Interviewer: The target is a bacterial DUF2693 domain-containing protein: MKISNFRHKVFCMAYELMRTTGKAFAVCLSRAWALYRLTKQMHRGIVTFAYEKADGSLRRAKGTLKDVQGLIKGTGSENYKTVRYFDVDANGFRSFKVENFITAY

The starting nanobody, numbered sequentially, is: EVQLLESGGGEVQPGGSLRLSCAASGFTGSFLYSHWYRQAPGKQREWVSTIFLDGIIEYASSVKGRFTISRDNAKNTLYLQMSSLRAEDTAVYYCAKVAYDGDDDFLKLYWGQGTLVTVKP

The predicted pose of the binder on its target:
Amino acid sequence: MKISNFRHKVFCMAYELMRTTGKAFAVCLSRAWALYRLTKQMHRGIVTFAYEKADGSLRRAKGTLKDVQGLIKGTGSENYKTVRYFDVDANGFRSFKVENFITAY
Amino acid sequence: EVQLLESGGGEVQPGGSLRLSCAASGFTGSFLYSHWYRQAPGKQREWVSTIFLDGIIEYASSVKGRFTISRDNAKNTLYLQMSSLRAEDTAVYYCAKVAYDGDDDFLKLYWGQGTLVTVKP
């Protein structure tokens, strides 16, 4: 398990959230940890979560990343701006910007 | 080339049971996700259940405890055992599967044609 690697990713995501939202670092770090937990849970199964779509409307999603290898190039690793997932309701991949995340359930 | 064929639909009384089958052909790899979906008249398609490659299972809350997903890998067949059926379970049920096609980083989606389940009022 690469503990230092995931902490680096969480901090990079928190800085991206600061850049895009202007909120305090502690708020952004808490959000980045929530996003890390979401993606870790999605590697184990289907997770329900919510985010704001680009048009401002709410999406309540059921998503998973279980057993996915090699997503579309440039996704997942080193990407601090978006989260990509397989949406079981849409039966296809979707993504959202990290600043649009609301909550996981 | 890849075909998913559902069967086992029909008419049933409330409280009854049906077993749906989905036979897969024309694919030699393994499916990462195997799903059941359903679509009632005039409604959006609804996810019902998933079995993952390693055998882990998930259900929609509306069917948990009443429906059981399973598979027979030797027959390349996915099943949905439906029990305690209710009027709101009336729908066309679709098998859907997700896999890499062995060629690149892209996942392919496969759909069956659907099988109608009618729970009489």

All structures and binding outcomes here are predictions, with no measurements behind them.

What does Glu58Asp/Asp105Gly/Leu109Asn do to the binder?

Designer: Glu58 rests on target Ile46, Asp105 grazes target Gly70, Leu71 and Lys73, and Leu109 lies against target Phe86 and Asn91. The variant ranks better and becomes the template. Asp58 keeps the Ile46 contact, Gly105 has no steady partner, and Asn109 only brushes Phe86 and Asn91. These contacts don't explain the gain.

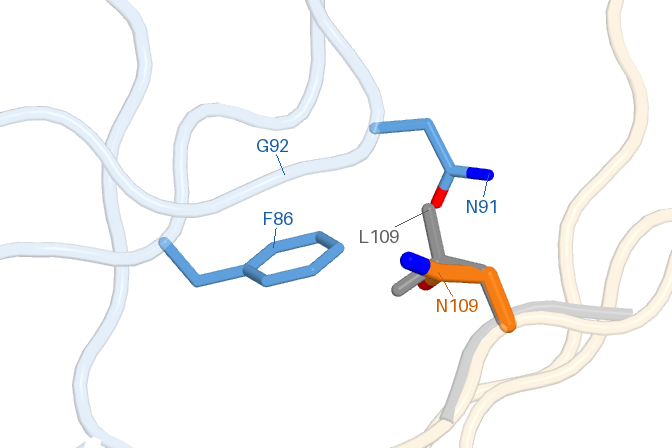
Leu109Asn beside target Phe86 and Asn91, with the old side chain gray, the new orange and target residues blue. These views use one predicted model apiece and draw its polar contacts as dashes; a bond that most other predictions lack is treated as absent in the text.

Interviewer: What about Tyr33Asp/His35Leu/Val98Ile?

Designer: Tyr33, in CDR1, sits against target Thr64 and Phe86 and hydrogen-bonds to Lys66's backbone. His35 brushes target Phe86 and Asn91, and Val98 leans on Phe86. Predicted binding is greatly reduced, with no reliable pose. Aspartate probably suits this aromatic patch poorly.

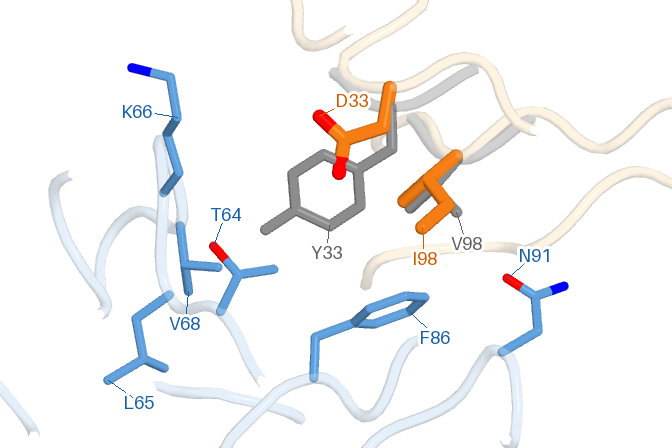
Tyr33Asp/Val98Ile overlaid near target Thr64, Lys66 and Phe86.

Interviewer: And Asp54Asn/Tyr100Asp/Leu107Glu?

Designer: Asp54 forms a salt bridge with target Lys66. In CDR3, Tyr100 hydrogen-bonds to target Gln69's backbone and Leu107 meets target Phe93. This ranks far worse, and its placement is uncertain. Losing the charge pair or putting an acid against Phe93 could be responsible.

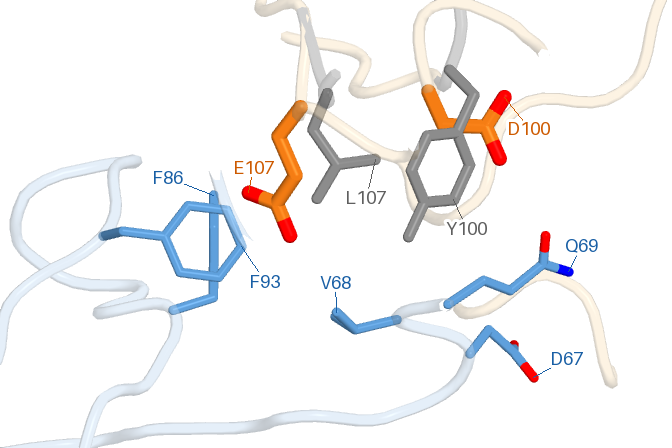
Tyr100Asp/Leu107Glu overlaid near target Gln69 and Phe93.

Interviewer: How does His35Tyr/Asp58Ile/Leu107Asn fare?

Designer: His35 skims target Phe86 and Asn91, while Asp58 and Leu107 contact target Ile46 and Phe93, respectively. It ranks much worse, without a dependable pose. Tyrosine may crowd the interface, and asparagine offers less nonpolar surface than leucine.

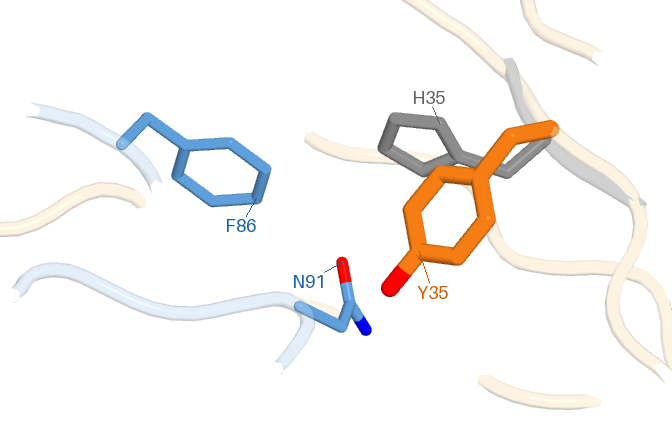
His35Tyr overlaid near target Phe86 and Asn91.

Interviewer: What happens with Tyr33Arg/Phe52Asn/Asp58Asn?

Designer: Tyr33 engages target Thr64, Lys66 and Phe86. Phe52, in CDR2, spans target Gly45, Ile46, Thr64 and Lys66, and Asp58 adjoins Ile46. Predicted binding is sharply reduced, and no clear pose emerges. Removing both rings probably strips away central packing.

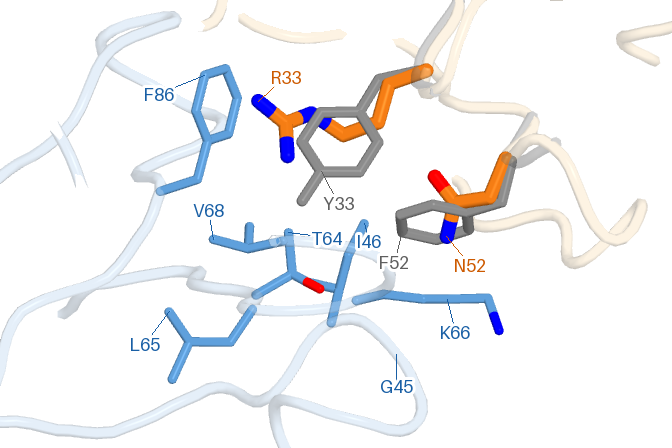
Tyr33Arg/Phe52Asn overlaid near target Ile46, Thr64 and Phe86.

Interviewer: And Thr50Ile/Phe52Ser/Ile56Gln, all in CDR2?

Designer: Thr50 grazes target Ile46, Phe52 covers the patch around it, and Ile56 lies along target Lys66. The design ranks far worse and cannot be placed confidently. Serine is probably too small and polar to replace the ring.

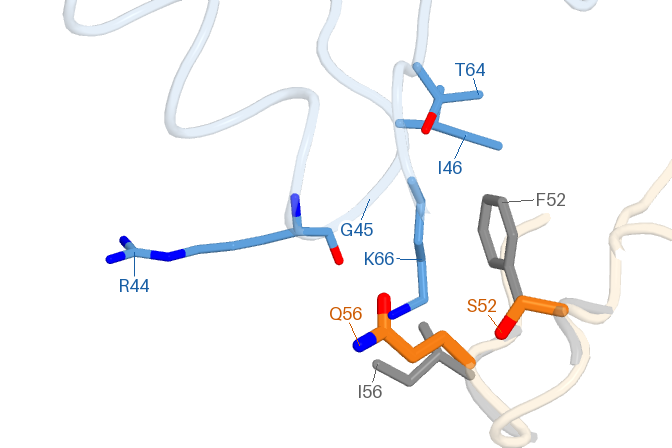
Phe52Ser/Ile56Gln overlaid near target Ile46 and Lys66.

Interviewer: What of Asp54Ser/Tyr100Pro/Asn109Leu?

Designer: Asp54 pairs with target Lys66, Tyr100 bonds to target Gln69, and Asn109 brushes target Phe86 and Asn91. Predicted binding is strongly reduced, leaving no trustworthy pose. Serine cannot form a salt bridge, and proline may distort CDR3.

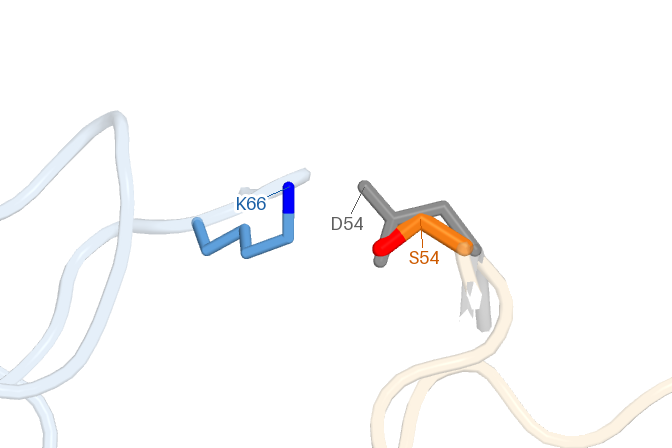
Asp54Ser overlaid near target Lys66.

Interviewer: How about Tyr33Leu/Asp54Pro/Phe106His?

Designer: Tyr33 and Asp54 hold target Lys66 by its backbone and side chain, respectively; Phe106 has no steady contact. This round ranks far worse, with the pose unresolved. Giving up both polar links to Lys66 is a plausible cause.

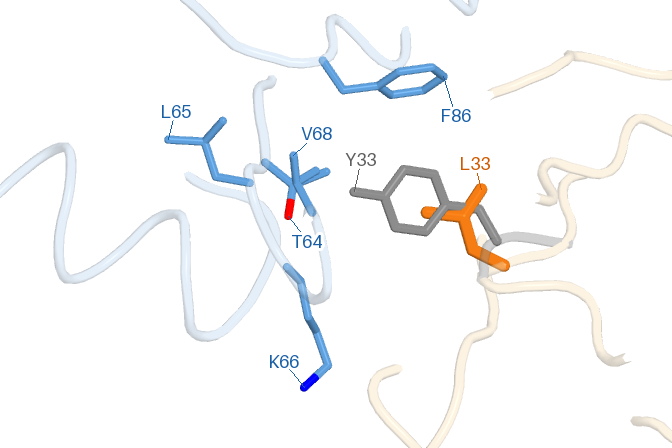
Tyr33Leu overlaid near target Thr64, Lys66 and Phe86.

Interviewer: And Leu32Lys/Tyr100Asn/Phe106Gly?

Designer: Leu32 rests on target Asp67, Tyr100 reaches target Gln69, and Phe106 lacks a regular partner. Predicted binding is greatly reduced, with no convincing pose. Lysine might complement Asp67, but asparagine may fall short of Gln69, and glycine could loosen CDR3.

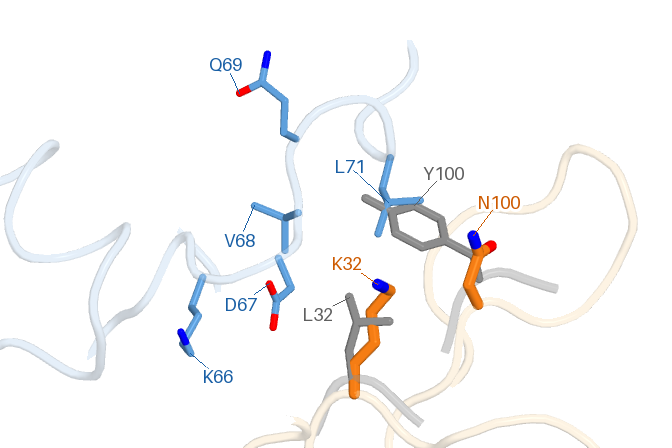
Leu32Lys/Tyr100Asn beside target Asp67 and Gln69.

Interviewer: Where does Tyr33Leu/Thr50Ile/Asn109Glu land?

Designer: Tyr33 meets target Thr64, Lys66 and Phe86. Thr50 lightly touches target Ile46, as Asn109 does target Phe86 and Asn91. It ranks much worse, lacking a credible pose. Leucine supplies neither tyrosine's ring nor its hydroxyl, which may matter.

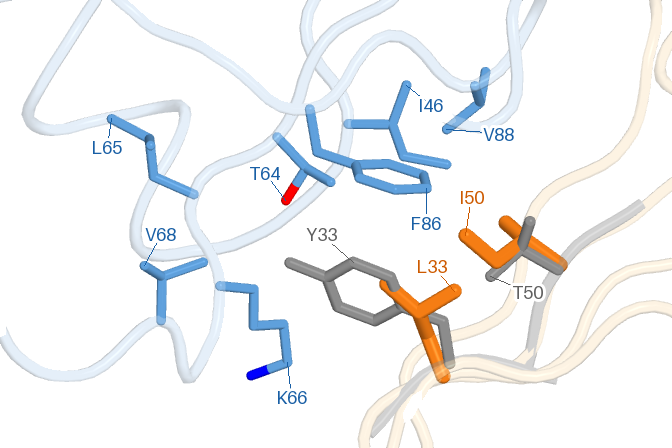
Tyr33Leu/Thr50Ile overlaid near target Ile46, Thr64 and Phe86.

Interviewer: What about Asp54Ser/Phe106Lys/Asn109Leu?

Designer: Asp54 bridges to target Lys66, Phe106 makes no lasting contact, and Asn109 skims target Phe86 and Asn91. Predicted binding is heavily reduced, and placement is unclear. The starting design accommodates Leu109, so the lost salt bridge or the new lysine seems likelier to blame.

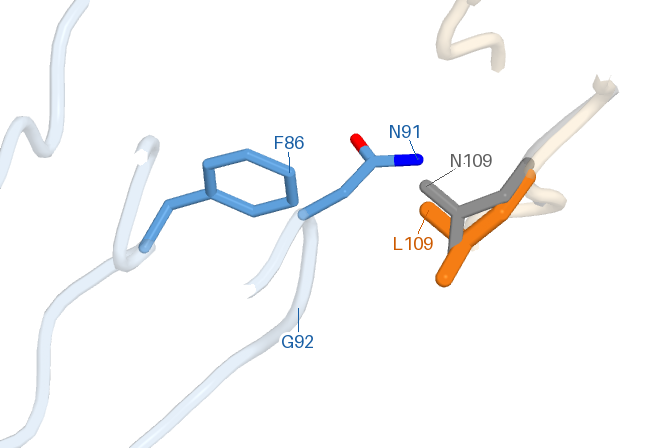
Asn109Leu beside target Phe86 and Asn91.

Interviewer: And Tyr33Phe/His35Leu/Thr50Phe?

Designer: Tyr33 bonds to target Lys66's backbone, His35 brushes target Phe86 and Asn91, and Thr50 grazes target Ile46. The variant ranks far worse, with no reliable pose. Phenylalanine at 33 lacks only the hydroxyl, suggesting that bond matters, though Leu35 or crowding at 50 could equally explain it.

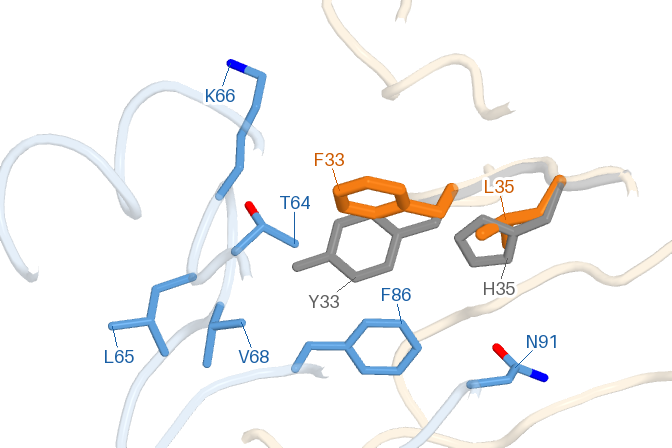
Tyr33Phe/His35Leu overlaid near target Lys66, Phe86 and Asn91.

Interviewer: How does Tyr33Met/Ser34Asn/Phe106Thr compare?

Designer: Of these, only Tyr33 steadily touches the target, at Thr64, Lys66 and Phe86. This ranks worse. Met33 still lies against Thr64 and Phe86 but loses the hydrogen bond, while binder Tyr100 gains one to target Asp67's backbone. Flexible methionine seems a partial substitute for the ring.

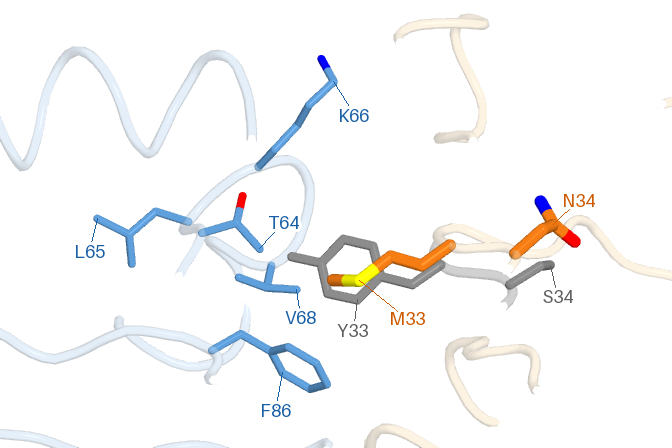
Tyr33Met/Ser34Asn beside target Thr64, Lys66 and Phe86.

Interviewer: What does Phe52Tyr/Asp58Glu/Phe106Asp do?

Designer: Phe52 and Asp58 share target Ile46, and Phe106 has no consistent partner. Predicted binding is greatly reduced, without a clear pose. Glu58 merely restores the starting residue, so the added hydroxyl may fit poorly, or another acid may unsettle the already acidic CDR3.

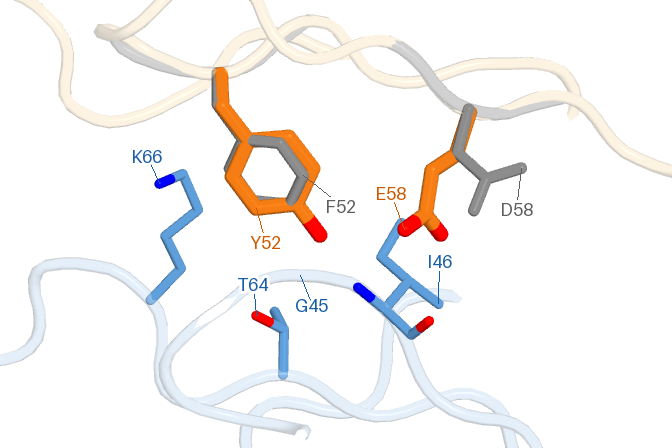
Phe52Tyr/Asp58Glu overlaid near target Gly45, Ile46 and Lys66.

Interviewer: And Tyr33Asn/Asp54Phe/Asp58Thr?

Designer: Tyr33 and Asp54 both engage target Lys66, and Asp58 sits on target Ile46. It ranks far worse, and the pose is uncertain. Both polar links to Lys66 are probably lost again.

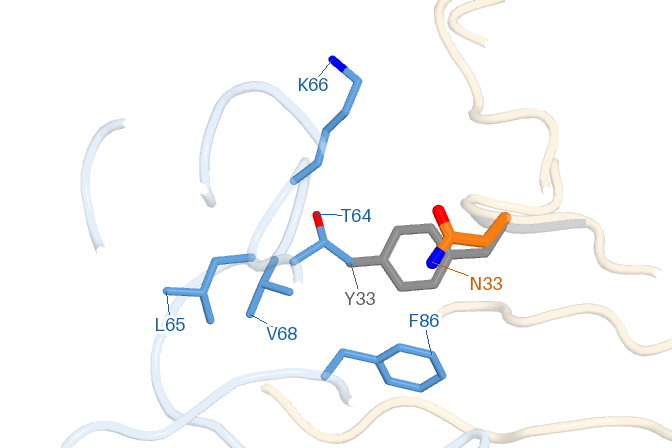
Tyr33Asn overlaid near target Thr64, Lys66 and Phe86.

Interviewer: What about Leu32Ile/Leu53Arg/Ile57Thr?

Designer: Leu32 rests on target Asp67, Leu53 grazes it, and Ile57 has no steady contact. Predicted binding is greatly improved, making this the template. Ile32 keeps the packing, Arg53 only brushes Asp67, and Thr57 finds no regular partner. Arginine may favor that acidic neighborhood, but no salt bridge to Asp67 appears, and the contacts leave the gain unexplained.

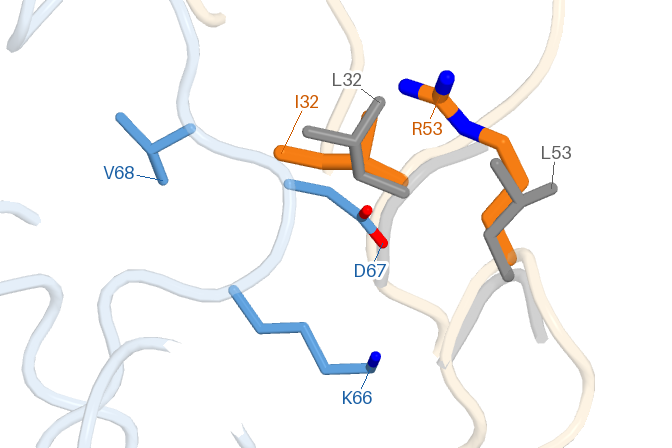
Leu32Ile/Leu53Arg beside target Asp67.

Interviewer: How does Ile32Lys/Tyr33Glu/His35Leu fare?

Designer: Ile32 contacts target Asp67, Tyr33 engages target Thr64, Lys66 and Phe86, and His35 skims target Phe86, Val88 and Asn91. Against the new template, it ranks far worse. The pose changes: Glu33 forms a salt bridge with target Arg84, Lys32 sits near that same positive charge, and Leu35 has no steady contact. The new pairing apparently cannot replace the original packing.

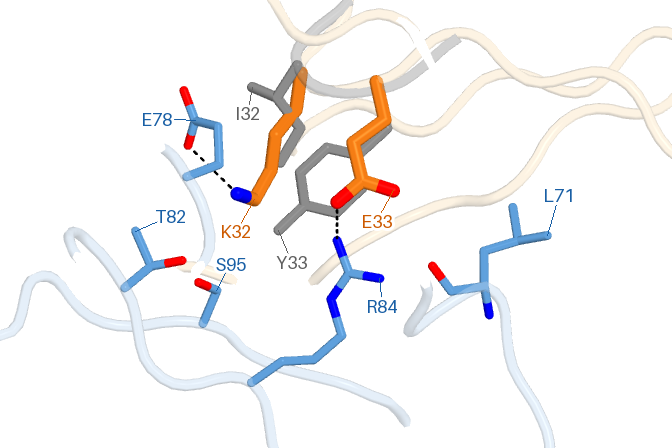
Ile32Lys/Tyr33Glu near target Arg84, with the old binder overlaid.

Interviewer: And Phe52Asn/Arg53Thr/Asn109Tyr?

Designer: Phe52 covers target Gly45, Ile46 and Lys66, Arg53 grazes target Asp67, and Asn109 now hydrogen-bonds to target Asn91's backbone. Predicted binding is sharply reduced, with no dependable pose. Losing the ring, the charge and that bond could each contribute.

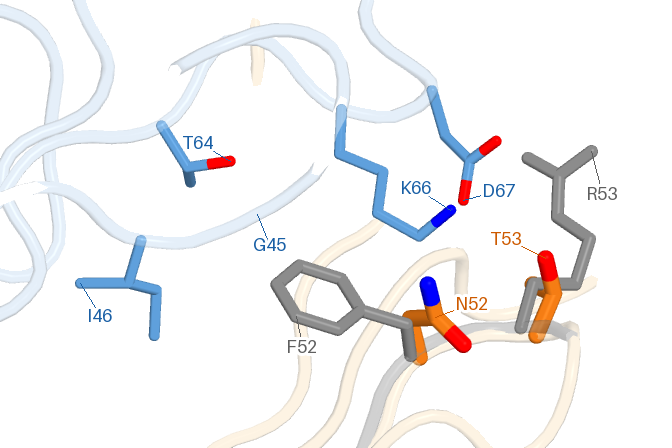
Phe52Asn/Arg53Thr overlaid near target Ile46, Lys66 and Asp67.

Interviewer: Which design ranks best overall?

Designer: The one combining Glu58Asp/Asp105Gly/Leu109Asn with Leu32Ile/Leu53Arg/Ile57Thr. It ranks far better than the start, with a moderately confident predicted interface: EVQLLESGGGEVQPGGSLRLSCAASGFTGSFIYSHWYRQAPGKQREWVSTIFRDGITDYASSVKGRFTISRDNAKNTLYLQMSSLRAEDTAVYYCAKVAYDGDDGFLKNYWGQGTLVTVKP

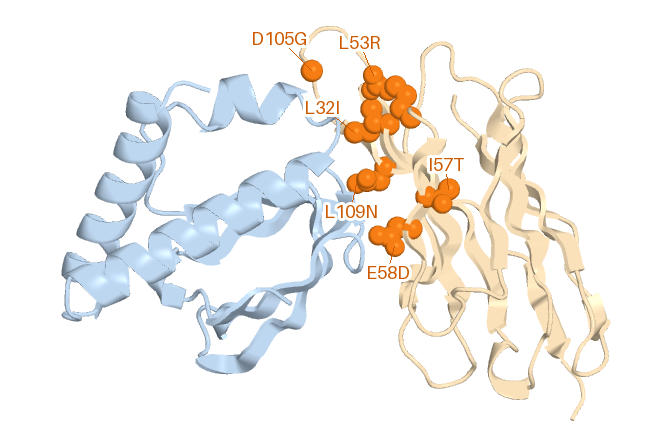
The final complex, with the target pale blue, the binder pale orange and side chains that differ from the start as orange spheres.

Interviewer: What does this target want from a binder?

Designer: The predictions favor tyrosine at 33, packing against target Thr64 and Phe86 while bonding to Lys66's backbone, phenylalanine at 52 over target Gly45 and Ile46, and aspartate at 54 opposite Lys66. In CDR3, they favor nonpolar Val98 and Leu107 against target Phe86 and Phe93, with Tyr100 and Asn109 bonding to the target's backbone. Binder Ile32 and Asp58 add packing, as do the untested framework residues Tyr37, Trp47 and Trp111.

They disfavor replacing the rings at 33 and 52, removing the charge at 54, or setting charges against aromatic patches. Since edits always come in threes, no single effect is isolated, but both improved designs keep that core and adjust its surroundings.